Q: A tryptophan stands out at this site on the target, Mucin-1 from Actinomycetes, where several strands meet an acidic loop. The binder is an antibody Fv.

Target: MRKIPTVFQRDPENRKRVLPSANPECQWVLDGEGVATRKYDGTCVLLDDEGTWWARREVRPGRERPPGYRPVMTDENTGKTMGWEPVDQSSYATCHVEAVARSSAWKPGTYELIGPKINGNPEGVEGHELVAHADAERFELPRDLDGLRTWILAHPRYEGVVWHHPDGRRAKLKHRDFI

Starting design: VH: EVQLVESGGGLVQPGGSLRLSCAASGFTFSKSFMNWVRQAPGKGLEWVGEIRSKTHGYTTHYAESVKGRFTISRDDSKNSLYLQMNSLKTEDTAVYYCARRKSPMYFTTDENELKFPWGQGTTVTVSS VL: DIVMTQTPLSLSVTPGQPASISCKSSQSLLFEFFFQELNWVLQKPGQSPQRLIYEASKRDSGVPDRFSGSGSGTDFTLKISRVEAEDVGVYYCMQSLELLTFGQGTKLEIK

Here is the predicted structure of the unmutated complex.
């Protein structure tokens, strides 16, 4: 998954925090461009062009890779590899089968898998669901840094916000970056 | 053999129109993102626009310099890509290439499907 | 838009010596934890462009093994271990993550 830049500059001395200054890569958000959507708290899955669903999978150093695993990156310091495995071989297989059954048509792209068995069900939903990142709940938000900080702190139930630019750029804001 | 062949270039006055064609073979055209790229005399490569595959909704995307003047279309039954150029300007003078980009979500090991073919180019000259 | 920045813009190399070209992108080119969507394209004098390297490090069919690509995220490098006369031309890095964007080009010449 391509990493989405954060609207506030990341603190280089403490990567859990942000600075009260704008990330230059995301200035377009502050300029009033793009559409804000809810960032859901679940797990990321991907539907490819051939109809295969993929789930994120970490593999520790010295461990066998699962069948069908596609490695992407190995962290030099920890030796951990991040990659993708077919969902039907993952720990999410049962949850995903339930979620897929709720619709007859799915488009290629990324989705958030949410539900009772995912991250303790922070979304509070009754069954497992797939929410396309493109179809996430939309917000009308302030376009200044102070307004965004105030807004996200006032909404502790949301993981965060993702902005979508018409040209394909994205930006994010996470509640936990201000705690 | 993987191949792209452009045609339709020529000399045209400012404000005129031309239609470029690109014939494709040797790869799955219907799964491909098809592109126009141009190169003005003595300059580098400049992306003009892209039309995506059916699975991606046949969406079109254009460089700002050509938006509203150029229209990309495709005919999957003929393995053909088109560029309709209207309201041509002298700065549109270039060699125009068609090029194929594999969808990032099309995972394959087929040698021909992994190729990134370019055509030989067709020259468009916009001059009084 | 993703901005691609190449260095150097011009390179003059004695035959048999190595060459190295750097490319930086304004955004990560890692597609969904699968591929680095960074390509290297060569345009020889009087010819159409041809891709040499895809997914940052994979050689296209028929490309000599003296060409190698490396890098991830935003920083990428093309190396030619032993430059030959047929290697002259303009080298472009090209991202294919979100549409296509080209670097400025690096003109390689033989001294």

How do they meet?

A: That tryptophan, target W84, joins L46 against light-chain F34. Heavy-chain CDR-H3 covers target W54 and the acidic stretch D48, D49 and E50. Numbering is sequential along each chain. All structures and shifts in binding here come from computation, not measurement.

Q: What does heavy-chain Y106E do in the first round?

A: Y106, in CDR-H3, rests against target D49 and E50. The substitution is predicted to be tolerated without gain, so the start remains the current lead. The glutamate sits near the like charge of E50, suggesting that this position is undemanding.

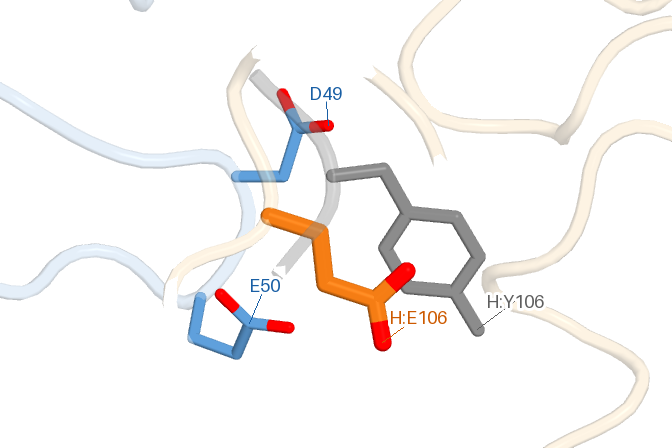
Heavy-chain Y106E, with the old side chain gray, the new one orange, and target D49 and E50 blue. These views use one predicted model apiece and draw its polar contacts as dashes; the discussion ignores those that don't recur across predictions.

Q: And heavy-chain Y106R with light-chain F33I?

A: Besides that tyrosine, this replaces a CDR-L1 ring that grazes target R56 and W84. Predicted affinity is about the same, and neither is kept. The arginine forms a salt bridge with target E50, and the isoleucine meets target M1 and W84. Either charge at heavy-chain 106 seems to matter little.

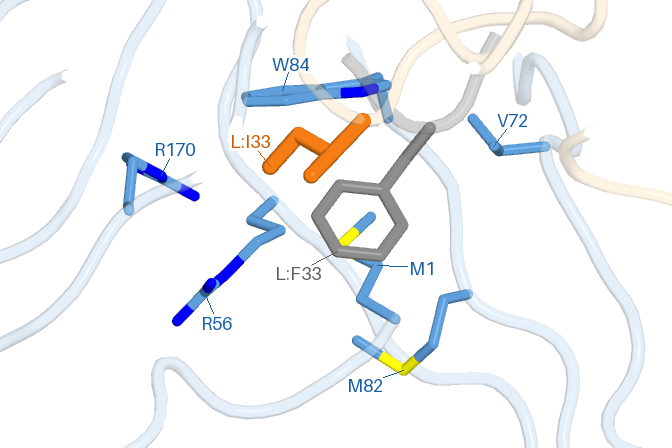
Light-chain F33I near target M1, R56 and W84.

Q: What about heavy-chain Y106H and F107E?

A: F107, next to the tyrosine, lies against target D48 and W54. The pair is predicted to be damaging, and no reliable pose emerges. Putting a carboxylate beside D48 in place of a hydrophobic ring is a plausible cause, though the histidine may contribute.

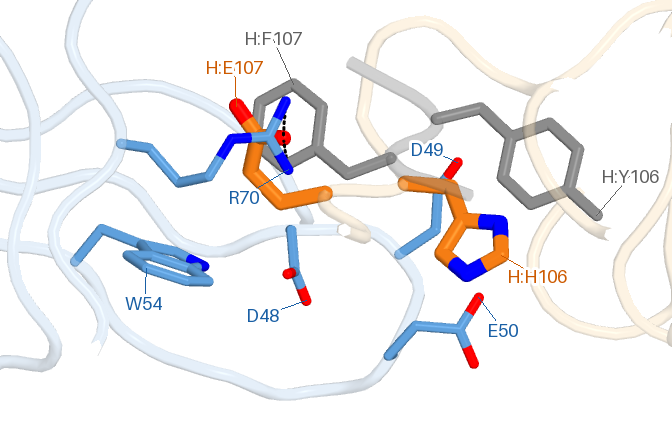
Heavy-chain Y106H and F107E with target D48, D49, E50 and W54.

Q: What happens with light-chain F34G?

A: This removes the CDR-L1 ring touching target L46 and W84. Predicted affinity is higher, and the variant becomes the current lead. The glycine only brushes target V72, but the pose shifts. Heavy-chain T109 reaches target R70, and light-chain S28 makes a backbone hydrogen bond with target D167, while heavy-chain M105 leaves target G109. Less bulk or a freer backbone probably lets the antibody settle differently.

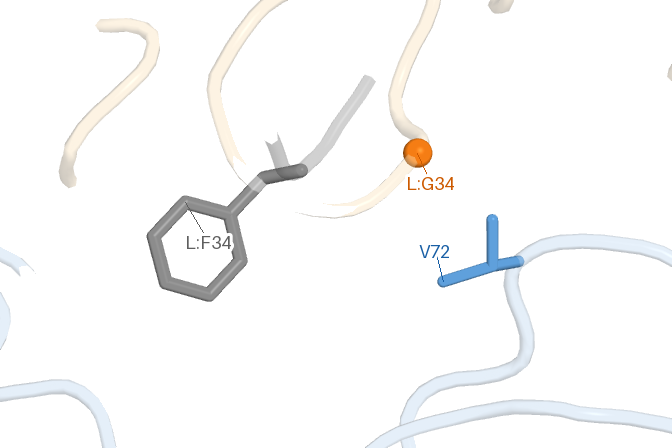
Light-chain F34G beside target V72, with the old binder laid onto the new pose.

Q: How does heavy-chain F107W fare?

A: In the current lead, F107 contacts target L46, D48, W54 and W84. Tryptophan lowers predicted affinity. It keeps those partners and adds target R70, but heavy-chain T108 and T109 lose their hold on that arginine. The larger ring may displace its neighbors.

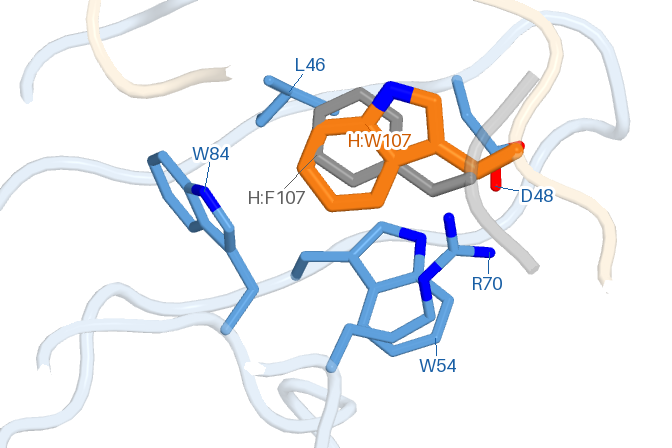
Heavy-chain F107W among target L46, D48, W54, R70 and W84.

Q: And heavy-chain K31E?

A: K31, in CDR-H1, forms a salt bridge with target E50. Reversing its charge is predicted to be damaging. The pose is uncertain, but an attraction has probably become a repulsion.

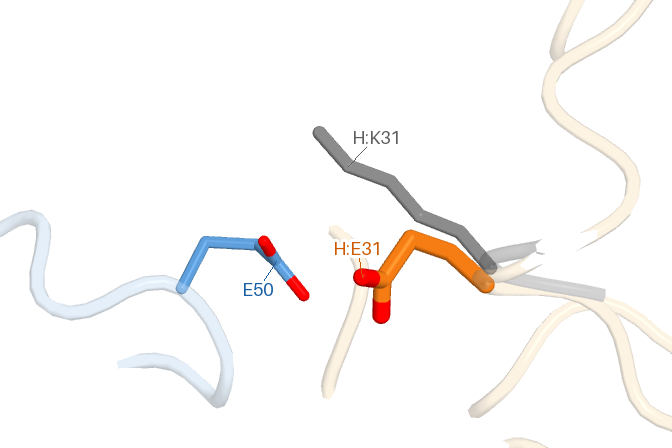
Heavy-chain K31E near target E50, with the variant laid onto the earlier pose.

Q: What comes of heavy-chain Y106F with light-chain F35L?

A: Y106 now touches target E50, while F35, in CDR-L1, spans target R70, V72 and W84. Predicted affinity is lower, with no dependable structure to inspect. Leucine may cover that surface less well than a flat ring, but the two effects cannot be separated.

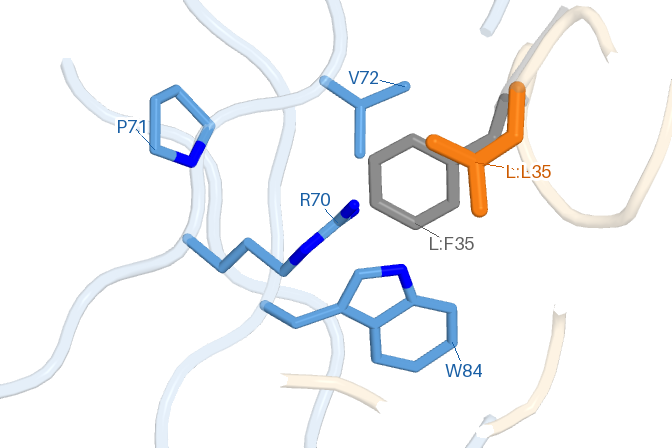
Light-chain F35L with target R70, P71, V72 and W84.

Q: What about heavy-chain K102G with light-chain F35P?

A: K102, in CDR-H3, sits near the like charge of target R70, which F35 also touches. This round is predicted to be damaging, and the antibody's placement is unresolved. Any relief from repulsion may be outweighed by losing the ring or reshaping the loops with glycine and proline.

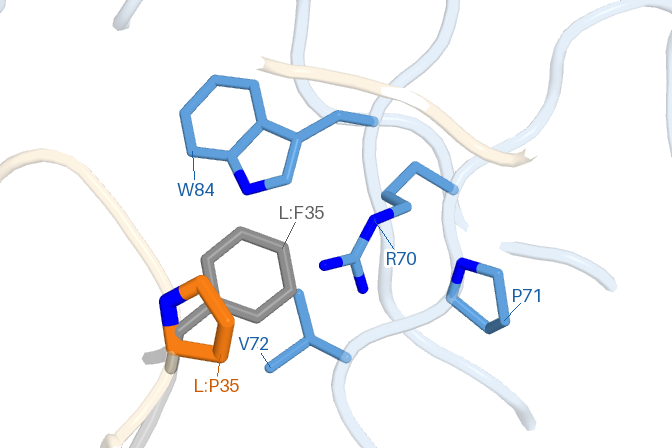
Light-chain F35P near target R70, V72 and W84, with the variant laid onto the earlier pose.

Q: And heavy-chain M105G with light-chain L30F?

A: M105 lies against target D49 and P108, and its backbone hydrogen-bonds to that of D49. L30, in CDR-L1, skims target G168. Predicted affinity is far lower, and no trustworthy pose results. Glycine could remove packing and loosen the backbone pairing, although the added light-chain ring may also interfere.

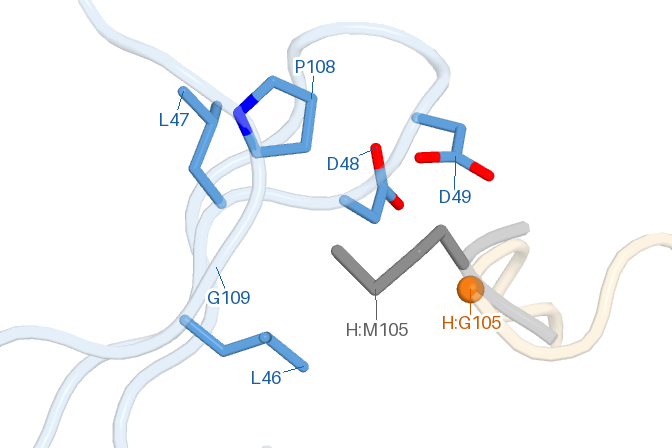
Heavy-chain M105G with target D49, P108 and G109.

Q: What does heavy-chain F107Y do alongside light-chain F33I?

A: F107 still occupies the patch around target L46 and W54, and F33 now contacts target W84 and T110. Together they give lower predicted affinity and an unclear binding mode. The added hydroxyl may suit that largely hydrophobic patch poorly. F33I appears in a tolerated pair earlier, but that precedes the pose shift, so it could matter here.

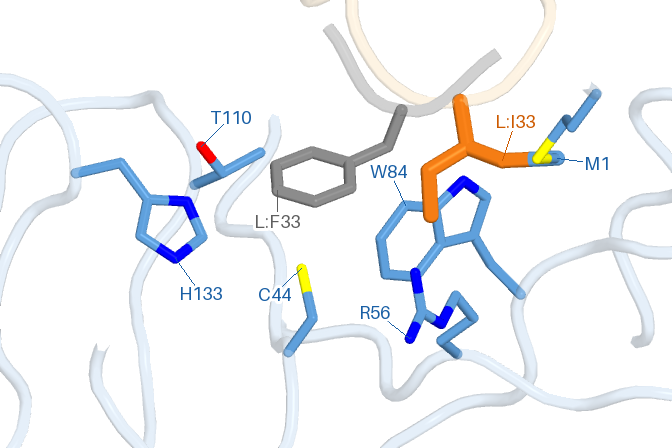
Light-chain F33I near target W84 and T110.

Q: How about light-chain F31G and K58N?

A: F31, in CDR-L1, has no consistent target contact. K58, in CDR-L2, hydrogen-bonds to the backbone of target P71 but lies near positively charged R70. Predicted affinity is far higher, and both substitutions enter the current lead.

Neither new residue holds a steady contact. Instead, light-chain E32 gains packing against target G109 and a hydrogen bond to the T110 backbone, while heavy-chain F107 trades target L46 for R70. Reduced repulsion and a more adaptable CDR-L1 are both plausible reasons, and neither substitution is tried alone.

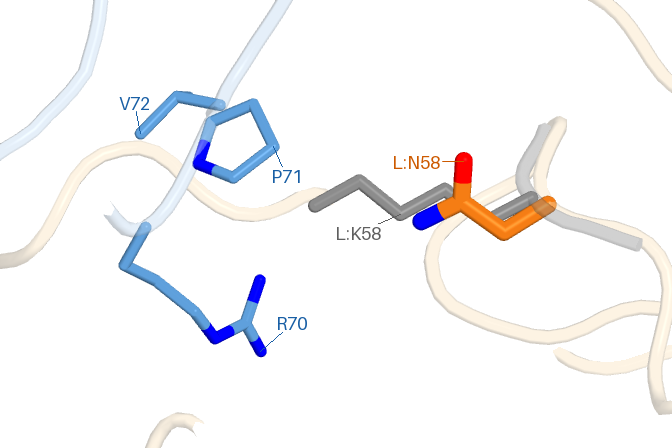
Light-chain K58N beside target R70, P71 and V72.

Q: What follows from heavy-chain M105L?

A: The methionine still touches target D49 and P108. Leucine is predicted to be tolerated, but brings no advantage and is not kept. It preserves the backbone bond to D49 and the contact with P108, which may be all this position needs.

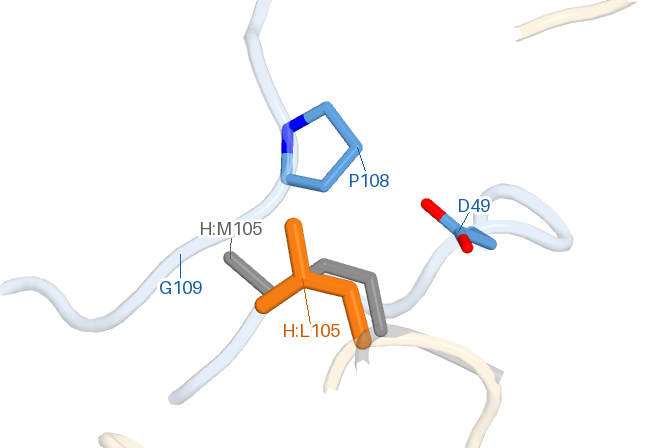
Heavy-chain M105L with target D49, P108 and G109.

Q: And heavy-chain F107I?

A: The ring now meets target D48, W54, R70 and W84. Isoleucine is predicted to be advantageous and joins the current lead. It packs against both tryptophans and R70, regains L46, and makes a backbone hydrogen bond to D48. Heavy-chain T109 also reaches target G68. A compact hydrophobic side chain seems to fit best, consistent with the results for tryptophan and the pairs containing tyrosine or glutamate here.

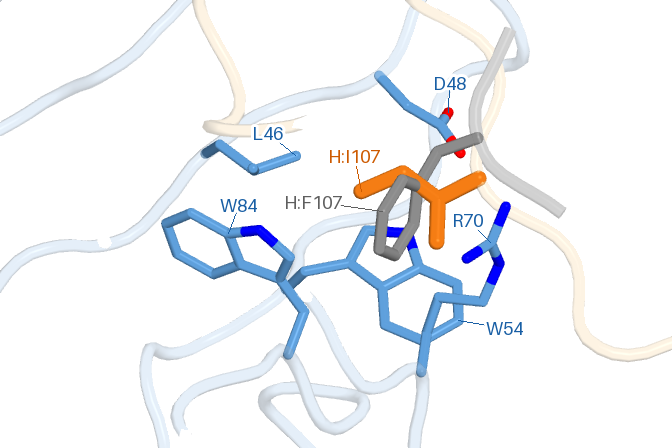
Heavy-chain F107I among target L46, D48, W54, R70 and W84.

Q: What about light-chain L30Q with F35V?

A: L30 makes only glancing contact with target G168, while F35 covers target R70, V72 and W84. Predicted affinity is lower, so the current lead stands. Glutamine hydrogen-bonds to the backbone of target R2, but valine retains only V72. Hydrogen bonds from heavy-chain I107 to target D48 and light-chain S28 to target D167 also disappear. Valine is probably too small to span the patch, though glutamine may share responsibility.

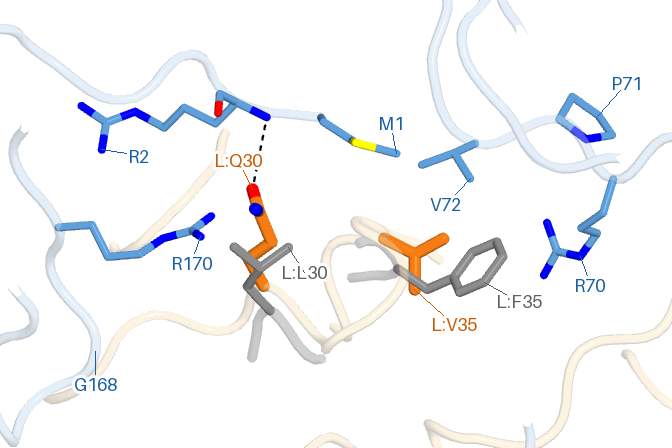
Light-chain L30Q and F35V with target R2, R70, V72 and G168.

Q: Which design is best overall?

A: It carries light-chain F31G, F34G and K58N with heavy-chain F107I, and its predicted affinity is far higher than the start's.

Final design: VH: EVQLVESGGGLVQPGGSLRLSCAASGFTFSKSFMNWVRQAPGKGLEWVGEIRSKTHGYTTHYAESVKGRFTISRDDSKNSLYLQMNSLKTEDTAVYYCARRKSPMYITTDENELKFPWGQGTTVTVSS VL: DIVMTQTPLSLSVTPGQPASISCKSSQSLLGEFGFQELNWVLQKPGQSPQRLIYEASNRDSGVPDRFSGSGSGTDFTLKISRVEAEDVGVYYCMQSLELLTFGQGTKLEIK

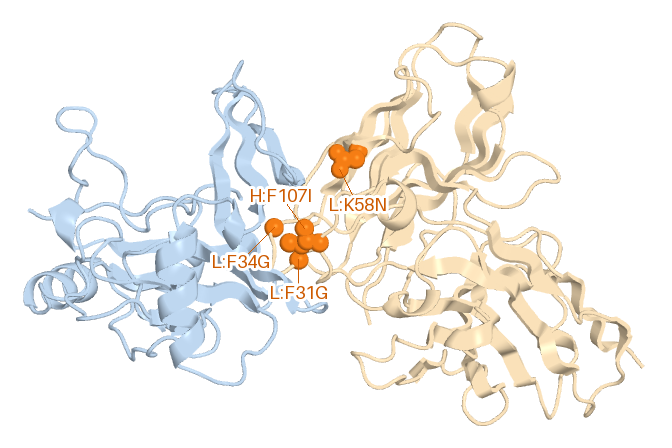
The final complex, with the target pale blue, the binder pale orange, and side chains that differ from the start as orange spheres.

Q: What does this target want from a binder?

A: The predictions favor a compact hydrophobic residue at heavy-chain 107, against target L46, W54 and W84. They also appear to favor an aromatic ring at light-chain 35, across target R70, V72 and W84, although every replacement there comes with another substitution.

At the acidic loop, they favor lysine at heavy-chain 31 facing target E50, and methionine or leucine at heavy-chain 105, touching target P108 with its backbone paired to D49. Heavy-chain 106 seems permissive.

In the light chain, the predictions prefer glycine at 34, and glycine at 31 combined with neutral asparagine at 58. They argue against an acid at heavy-chain 31, a larger or more polar residue at heavy-chain 107, and probably removing the side chain at heavy-chain 105. Extra bulk does not assure higher predicted affinity here, since smaller residues may let neighboring parts of the antibody reach the target.